The binder covers a surface of strands and loops on a RelE/ParE family toxin from an Enterobacterales type II toxin-antitoxin system. Aromatic rings and prolines lie there beside charged side chains and exposed backbone groups.

Target sequence: MFELLYHPEAAEEVEDLPGALRGKMARLLDQLEQRGNGLRYPLTRPVRDSLFELRASGSDIARTLFVFQKGKRIYILRCFVKKGDKTPPPEIELALKRLEDMTHG

Starting design, a 93-residue minibinder: NNLSGLFKYTYKDYEEILRRARERLGDIATDDILAQVAQAVLVNLILGEEVTDEKLKSLVREAYEEFGEEYDEEKAREIERVFRELYEKVKNQ

Backbone model:
């Protein structure tokens, strides 16, 4: 079991997801907590640098950007909704900034 | 700093592992299987967990199961052999 460490703004973004996407994302985050790196492609996938994305599908796609860290920890950094497959660079940049904020790196 | 360890193995390493895997294994394994095994190898590197031969065998079997593919022992051994080489190359860079 991994420990999920939420950036405060990412936690709000998950809670603000519309309708069924919120439920689906909450279930996937629970699976990520329980399984960690056992939750794999296609539900998780690497996107850039050390970032991974967790995908909750529906009519739109909710995505949560996260990183694995040693000690069975996962930082949850950004949640957003986007049609299309590619994670936009501004979302990646925001997630990396939030990671720095959380780690004082 | 804390981020140094997080960036040792990155998306670029994943892309290289998967690119080479596609070149060598594309005619015997689906892209889904290759992508999942490549990701698992990368994440084990990020976490500092050794990919033993037994671990690699289990990763390949799990990929077959996940995607509902009929297990093929000959093809699975080749997938294991190639990913062993790719893992070692990335680990030793």
């Amino acid at each position: 079991m991994f420990e999920l460490l939420y950036h405060p703004e990412a936690a709000e973004e998950v809670e603000d997801l519309p309708g069924a996407l919120r439920g689906k994302m909450a279930r996937l985050l629970d699976q990520l907590e329980q399984r960690g790196n056992g939750l794999r492609y296609p539900l998780t996938r690497p996107v850039r640098d050390s970032l991974f994305e967790l995908r909750a599908s529906g009519s739109d796609i909710a995505r949560t950007l996260f990183v694995f860290q040693k000690g069975k920890r996962i930082y949850i950094l950004r949640c957003f909704v986007k049609k299309g497959d590619k994670t936009p660079p501004p979302e990646i940049e925001l997630a990396l900034k939030r990671l720095e904020d959380m780690t004082h790196g | 700093n804390n981020l140094s360890g997080l960036f040792k193995y990155t998306y670029k390493d994943y892309e290289e592992i998967l690119r080479r895997a596609r070149e060598r294994l594309g005619d015997i394994a689906t892209d889904d299987i290759l992508a999942q095994v490549a990701q698992a190898v990368l994440v084990n590197l990020i976490l500092g967990e050794e990919v033993t031969d037994e671990k690699l065998k289990s990763l390949v079997r799990e990929a077959y199961e996940e995607f509902g593919e009929e297990y093929d022992e000959e093809k699975a051994r080749e997938i294991e052999r190639v990913f062993r080489e790719l893992y070692e190359k990335v680990k030793n860079q």

Every structure here is a model, and every verdict on binding is a prediction drawn from the modeled interface, not a measurement.

At the start, the binder's second helix runs from target Arg40 and Tyr41 to target Phe52, Phe68 and Phe2. Its first helix and the preceding loop lie along target Pro46 to Ser50, and its third helix meets target Arg40 to Pro42. Each step changes the best binder so far, called the incumbent, and is compared with it.

Step 1 makes two changes to the binder, D32I and G48N, and the predicted outcome for binding is a steep decline. Binder Asp32, on the second helix, hydrogen-bonds to target Tyr41, while loop residue Gly48 only grazes target Lys70. The variant cannot be placed reliably on the target. Isoleucine's inability to make that bond may matter, but the two changes are not separated.

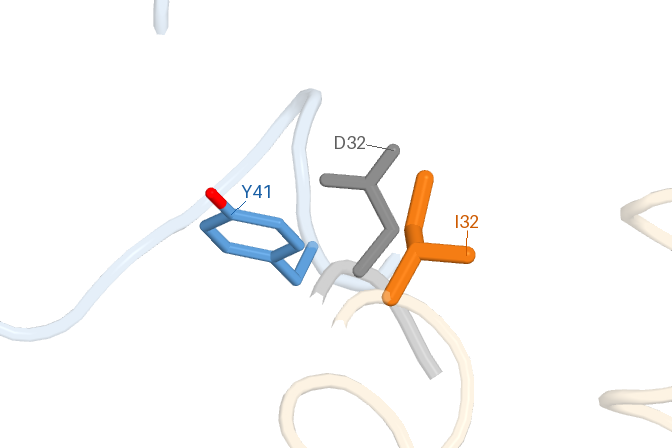
D32I beside target Tyr41, with the old side chain in gray, the new one in orange and the target in blue. The close-ups each come from a single predicted structure, whose polar contacts are dashed; some don't hold up in repeat predictions, and the text doesn't count them.

Step 2 is L3V, and the computed call is no real difference. In the binder's opening loop, Leu3 rests against target Leu99 and Glu100, whereas the shorter valine touches target Thr103. One peripheral contact appears to substitute for another, and the incumbent stays.

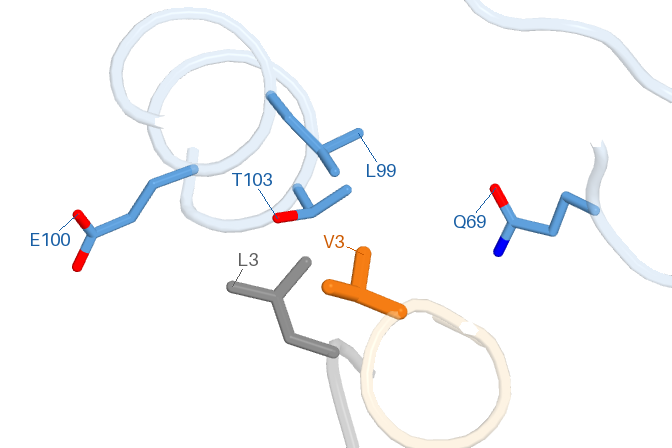
L3V with target Gln69, Leu99, Glu100 and Thr103.

In step 3, the affinity of the T10S, Q36M, L47F and L59F variant is estimated to be far lower than the incumbent's. The original side chains touch target Asp49, the Arg40 and Tyr41 pair, the Phe2 and Asn37 pair and, faintly, Arg40, respectively. Two added rings could crowd the interface, but no dependable complex emerges to show this.

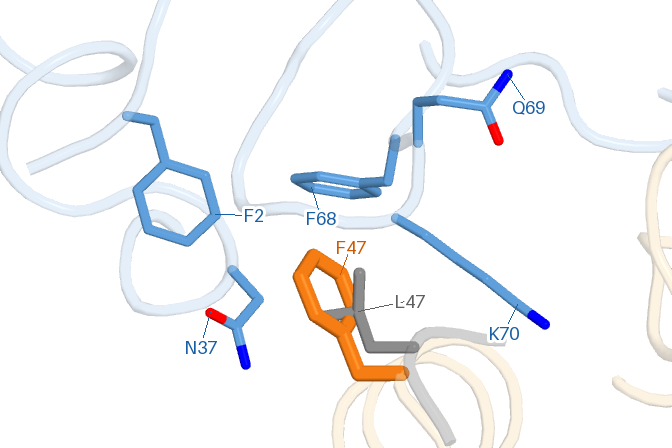
L47F with target Phe2, Asn37 and Phe68.

Predicted affinity after Q36Y, step 4, stands about level with that of the incumbent, which is retained. Binder Gln36 lies against target Arg40 and Tyr41 and hydrogen-bonds to the Tyr41 backbone. Tyrosine keeps only the arginine contact, and binder Gln39 also loses its contact with that arginine and its bond to the same backbone. The contacts do not explain why these losses cost so little.

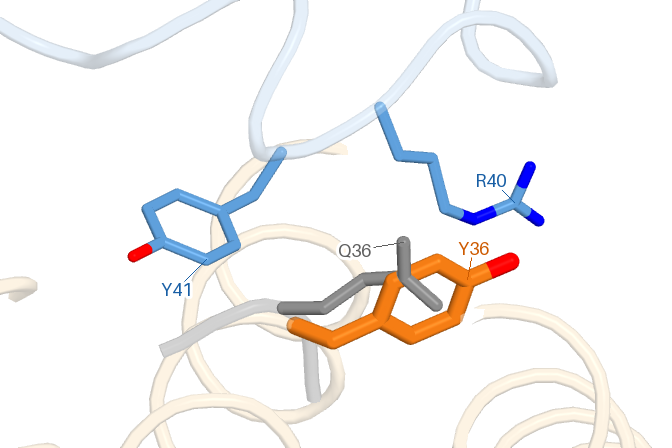
Q36Y with target Arg40 and Tyr41.

With L47M in step 5, affinity is expected to decrease. Binder Leu47, at the end of the second helix, sits against target Phe2 and Asn37. Methionine keeps both and reaches target Phe68, so an added contact is no guarantee of improvement. Its flexible chain may fit less well than leucine's branched one.

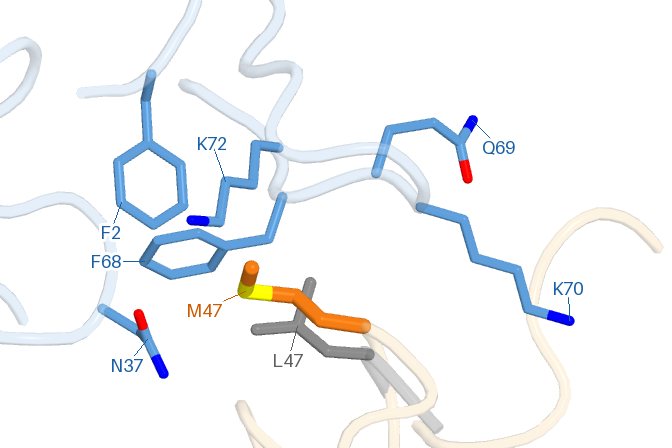
L47M with target Phe2, Asn37 and Phe68.

In step 6, the Q36F, Q39H, L47I and V51M variant is modeled as engaging the target less strongly than the incumbent. Binder Phe36 and His39 both lack the bonds their glutamines make to the target Tyr41 backbone, although the histidine bonds to target Thr44. Binder Asp32 also loses hold of that tyrosine. Binder Ile47 adds target Phe68, and position 51 makes no lasting contact. A looser grip around the tyrosine is a plausible cause.

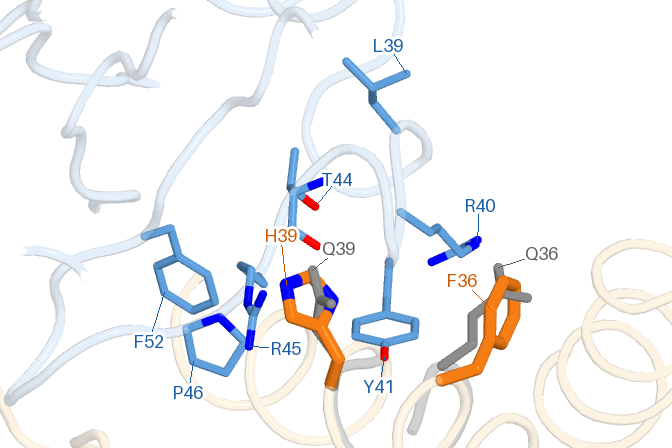
Q39H and Q36F with target Arg40, Tyr41, Thr44, Pro46 and Phe52.

Step 7 brings N2D, F7D, Y11R and G48S, and the predicted result is a decline in binding. Binder Asp2 gains a salt bridge to target Arg73, and Ser48 a hydrogen bond to target Lys70. Binder Arg11 keeps the tyrosine's contacts and adds a bond to the target Pro46 backbone, but Asp7 loses the phenylalanine's contact with target Ser50. New polar bonds must compete with water and may not repay the removal of two aromatic rings.

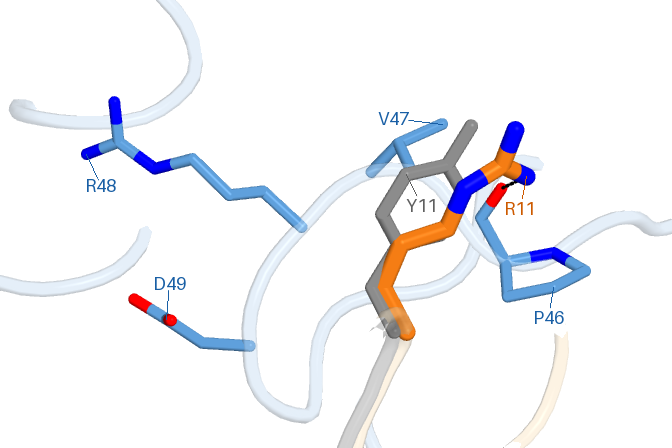
Y11R with target Pro46, Val47, Arg48 and Asp49.

Step 8 is E62Y, and the computed call is much worse. Binder Glu62, on the third helix, forms a salt bridge with target Arg40. With neutral tyrosine there, the binder finds no well-defined position on the target. Because this change is made alone, it suggests that the charge pair is an anchor, though the ring's bulk may also hurt.

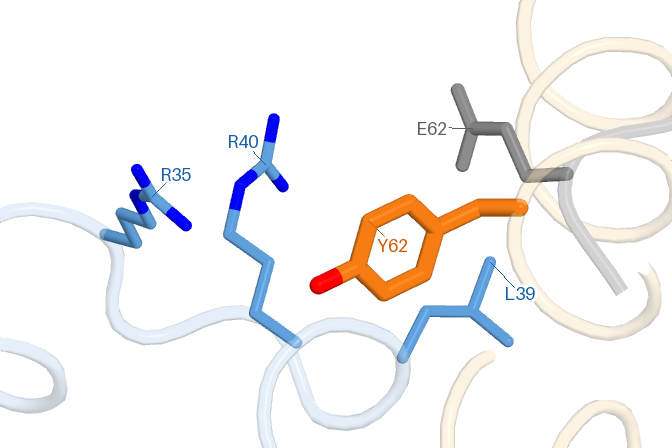
E62Y with target Arg35, Leu39 and Arg40.

In step 9, the Q39T variant's affinity is estimated to be lower than the incumbent's. From the middle of the second helix, binder Gln39 hydrogen-bonds to target Thr44 and the Tyr41 backbone. Threonine still touches target Tyr41 and Pro46 but makes neither bond and loses Arg40 and Phe52, while binder Asp32 parts from the tyrosine. Polarity alone seems insufficient without glutamine's reach.

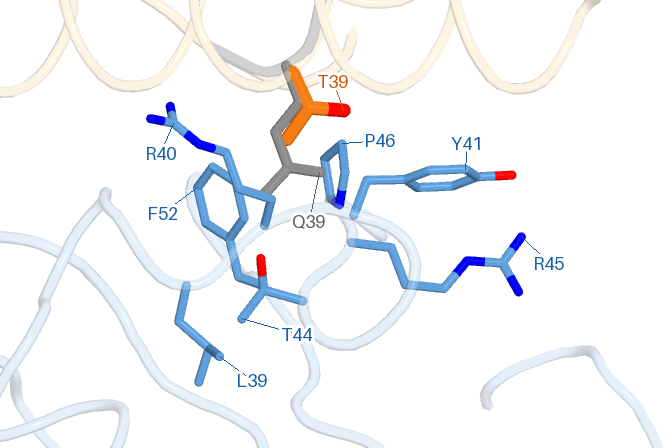
Q39T with target Arg40, Tyr41, Thr44, Pro46 and Phe52.

Predicted affinity after N1E, F7Y, Y11M and K55E, step 10, stands below the incumbent's. Binder Tyr7 adds target Val67, Gln69 and Leu99, and binder Met11 keeps the backbone bond to target Asp49. K55E removes a positive charge near target Arg40, while binder position 1 stays off the interface. These contacts look favorable and do not account for the decline.

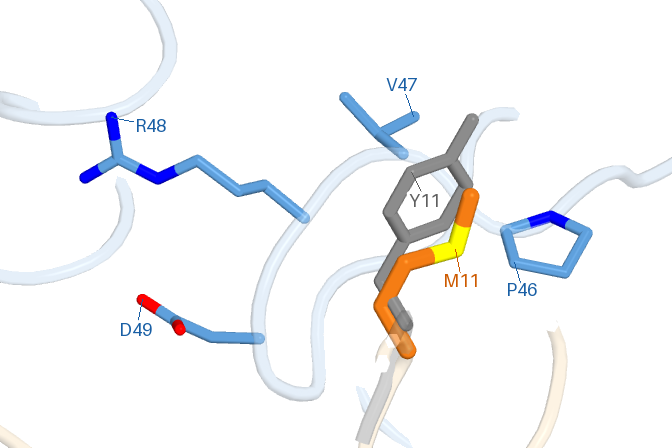
Y11M with target Pro46, Val47, Arg48 and Asp49.

With N1L, L6W, Y14V and Q36F in step 11, affinity is expected to fall sharply. Binder Asn1 and Leu6 have no lasting target contact, while Tyr14 leans on target Pro46 and binder Gln36 bonds to the target Tyr41 backbone. The variant's placement is too uncertain to read. Less cover for the proline or an oversized tryptophan could each contribute.

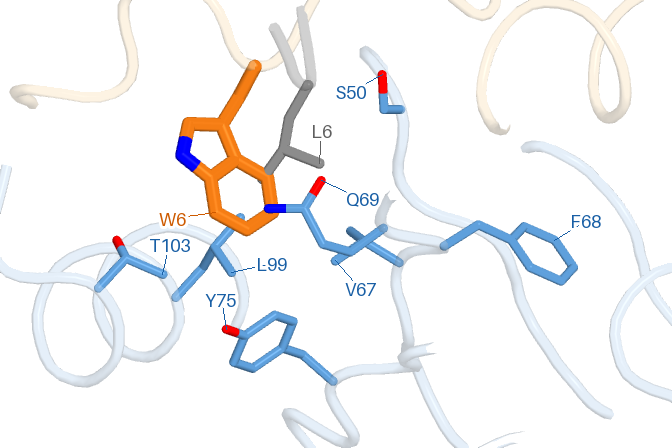
L6W with target Ser50, Val67, Gln69, Tyr75 and Leu99.

In step 12, the T30S and Q39R variant is modeled as engaging the target far less strongly than the incumbent. No reliable complex results. Binder Thr30 is a loop residue off the interface, so suspicion falls on binder position 39, where a long, charged arginine may not fit the site in which glutamine bonds to target Tyr41 and Thr44.

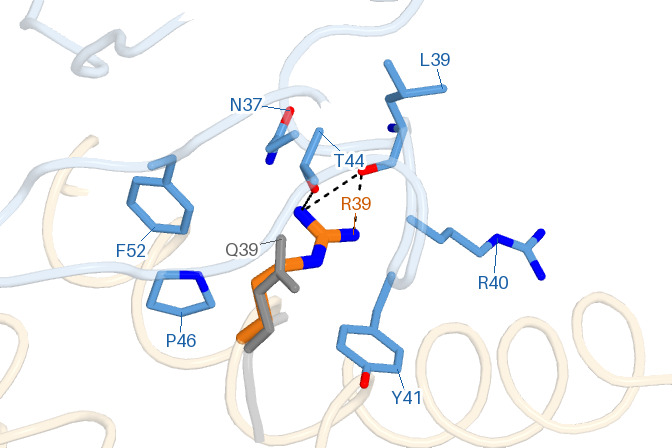
Q39R with target Arg40, Tyr41, Thr44 and Phe52.

Step 13 changes the binder's opening loop with L3P and F7L, and the predicted outcome is weaker binding. Proline gives up the leucine's contacts with target Leu99 and Glu100, while binder Leu7 still touches target Ser50. Lost packing, a stiffer backbone or the missing ring could be responsible.

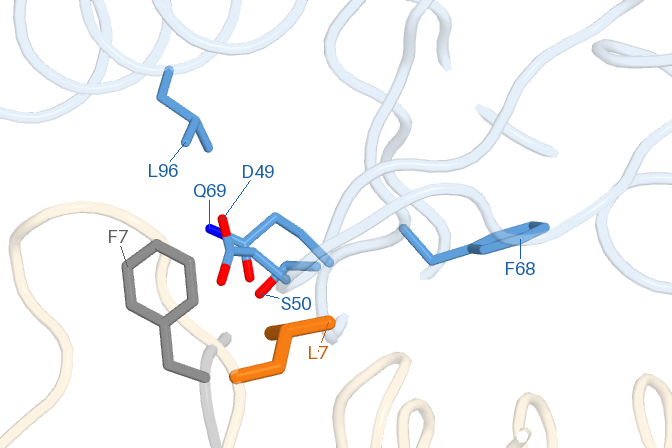
F7L with target Asp49, Ser50, Phe68 and Gln69.

Step 14 is N2D, L47M, E49L and K55I, and the computed call is worse. Binder Met47 again reaches target Phe68, binder Leu49 skims target Asn37 as the glutamate does, and binder Asp2 and Ile55 make no stable contact. Elsewhere, binder Asn44 gains a bond to target Asn37, but some packing on target Leu99 and Arg40 is lost. L47M is unfavorable alone and may be again here.

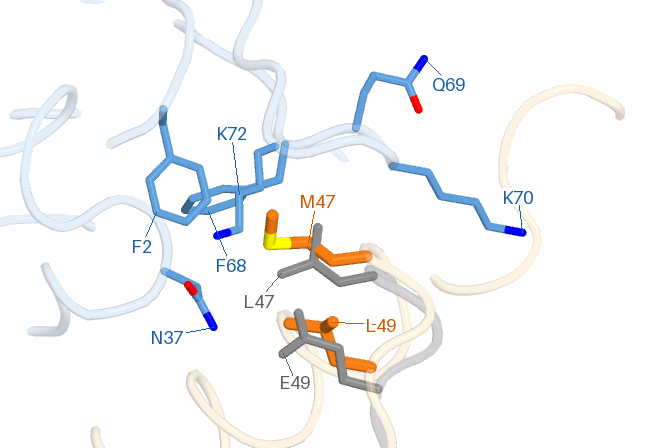
L47M and E49L with target Phe2, Asn37, Phe68 and Lys70.

In step 15, the A35E variant's affinity is estimated to be higher than the incumbent's, and it becomes the new incumbent. Both alanine and glutamate at this second-helix position lie against target Tyr41. No new bond explains the gain, but the longer side chain may cover more of the ring.

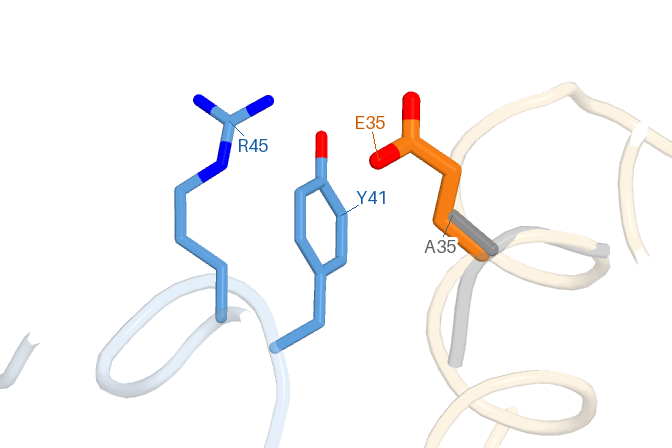
A35E with target Tyr41 and Arg45.

Predicted affinity after L42E and E49Q, step 16, stands far below that of the new incumbent. Binder Leu42 lightly brushes target Phe52, as binder Glu49 does target Asn37. The variant has no trustworthy bound position. A charge beside the phenylalanine would probably be costly to strip of water, though L42E is not tested alone.

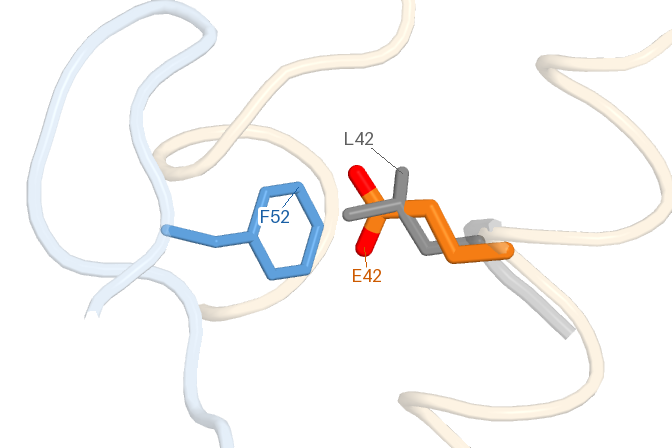
L42E beside target Phe52, with the variant laid onto the earlier design's pose.

With Q36N and L42Y in step 17, affinity is expected to increase, and both changes are carried forward. Binder Asn36 keeps the glutamine's contacts and adds a hydrogen bond to target Arg40. Binder Tyr42 settles against target Pro46 and Phe52, nonpolar surfaces that suit an aromatic ring, while binder Gln39 loses its contact with that phenylalanine. Binder Ala40 and the Leu59 backbone also engage target Arg40, and the binder Tyr9 backbone bonds to target Ser50. Either change, or both, may drive the gain.

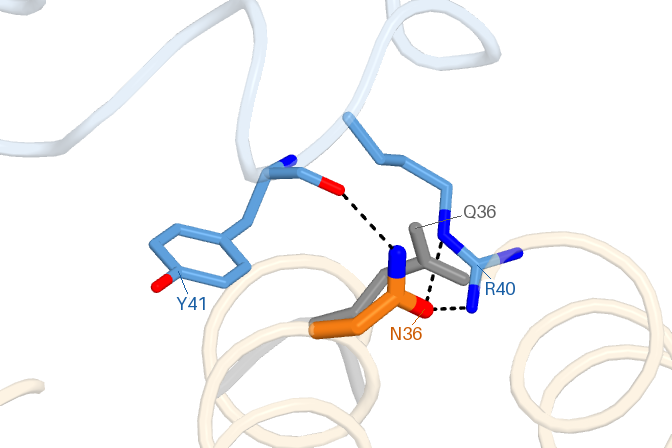
Q36N with target Arg40 and Tyr41.

In step 18, the E35M, N36S, V43Q and K89I variant is modeled as engaging the target more strongly than the incumbent, and replaces it. Binder Met35 stays against target Tyr41, while Ser36 releases that ring and bonds to target Arg40 through both side chain and backbone. Binder Gln43 keeps valine's packing on target Phe52 and Phe68 and now bonds to the target Asn37 backbone. Binder Gln39 regains target Phe52 and adds a bond to the Thr44 backbone; binder Ile89 is off the interface. The added bonds may explain the gain, but no single change can be credited.

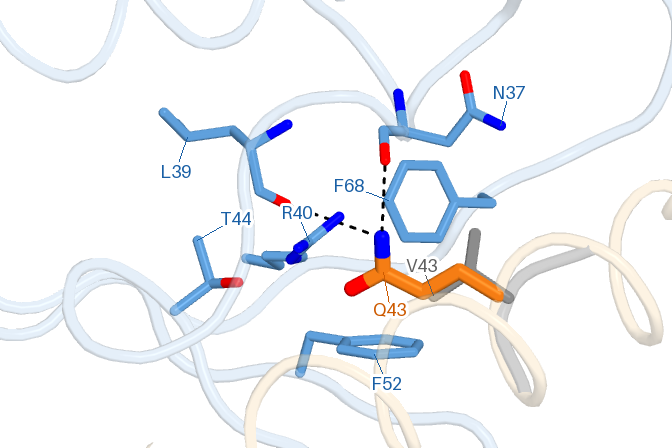
V43Q with target Asn37, Phe52 and Phe68.

Step 19 introduces N2Y, Q39L, I46L and A63W, and the predicted outcome for binding is a large decline. In the incumbent, binder Asn2 is free of the target, Ile46 rests on target Phe52, and binder Ala63 just reaches target Arg40. The variant yields no convincing complex. Leucine cannot make the side-chain hydrogen bonds of binder Gln39, and tryptophan may crowd the arginine.

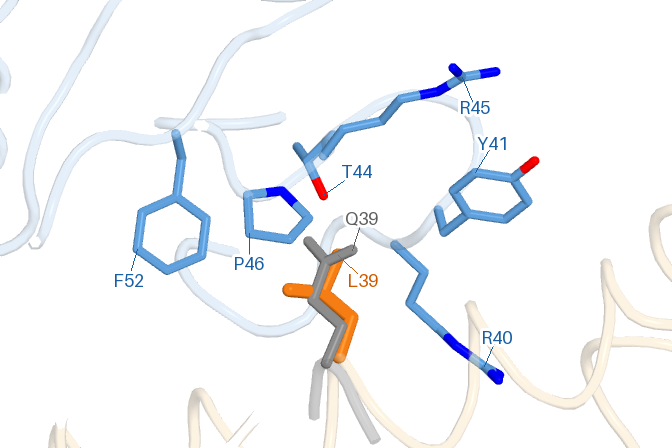
Q39L with target Arg40, Tyr41, Thr44, Pro46 and Phe52.

The best design overall comes from step 18 and is predicted to bind far better than the starting design. It differs from the start by A35M, Q36S, L42Y, V43Q and K89I, and its interface is modeled with confidence.

Final sequence: NNLSGLFKYTYKDYEEILRRARERLGDIATDDILMSVAQAVYQNLILGEEVTDEKLKSLVREAYEEFGEEYDEEKAREIERVFRELYEIVKNQ

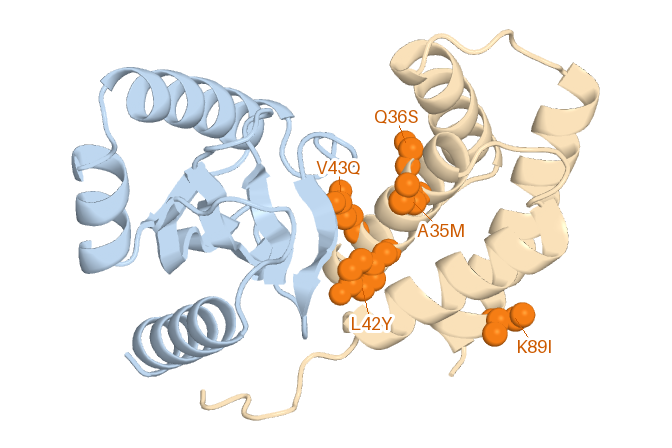
The whole final complex, with the target in pale blue, the binder in pale orange and the side chains that differ from the start as orange spheres.

The predictions favor a binder whose second helix combines well-placed hydrogen bonds with cover for the target's rings. At its center they favor glutamine at binder position 39, bonded to target Tyr41 and Thr44; every variant that replaces it fares worse. Around target Arg40, they favor an acidic partner at binder position 62 and, less certainly, a small polar residue at 36. Target Tyr41 is best served by binder Asp32 and a side chain longer than alanine at 35, apparently with no need for charge.

Over target Pro46, Phe52 and Phe68, the favored binder carries Tyr42, Gln43, Ile46 and Leu47, although the first two arrive only alongside other changes. It also keeps its aromatic Phe7, Tyr11 and Tyr14 along target Pro46 to Ser50, again on evidence from grouped changes. The predictions argue against shortening binder Gln39, breaking the Glu62 salt bridge or exchanging Leu47 for methionine, and probably against a negative charge at binder position 42. Extra contacts at the rim do not by themselves signal better predicted binding.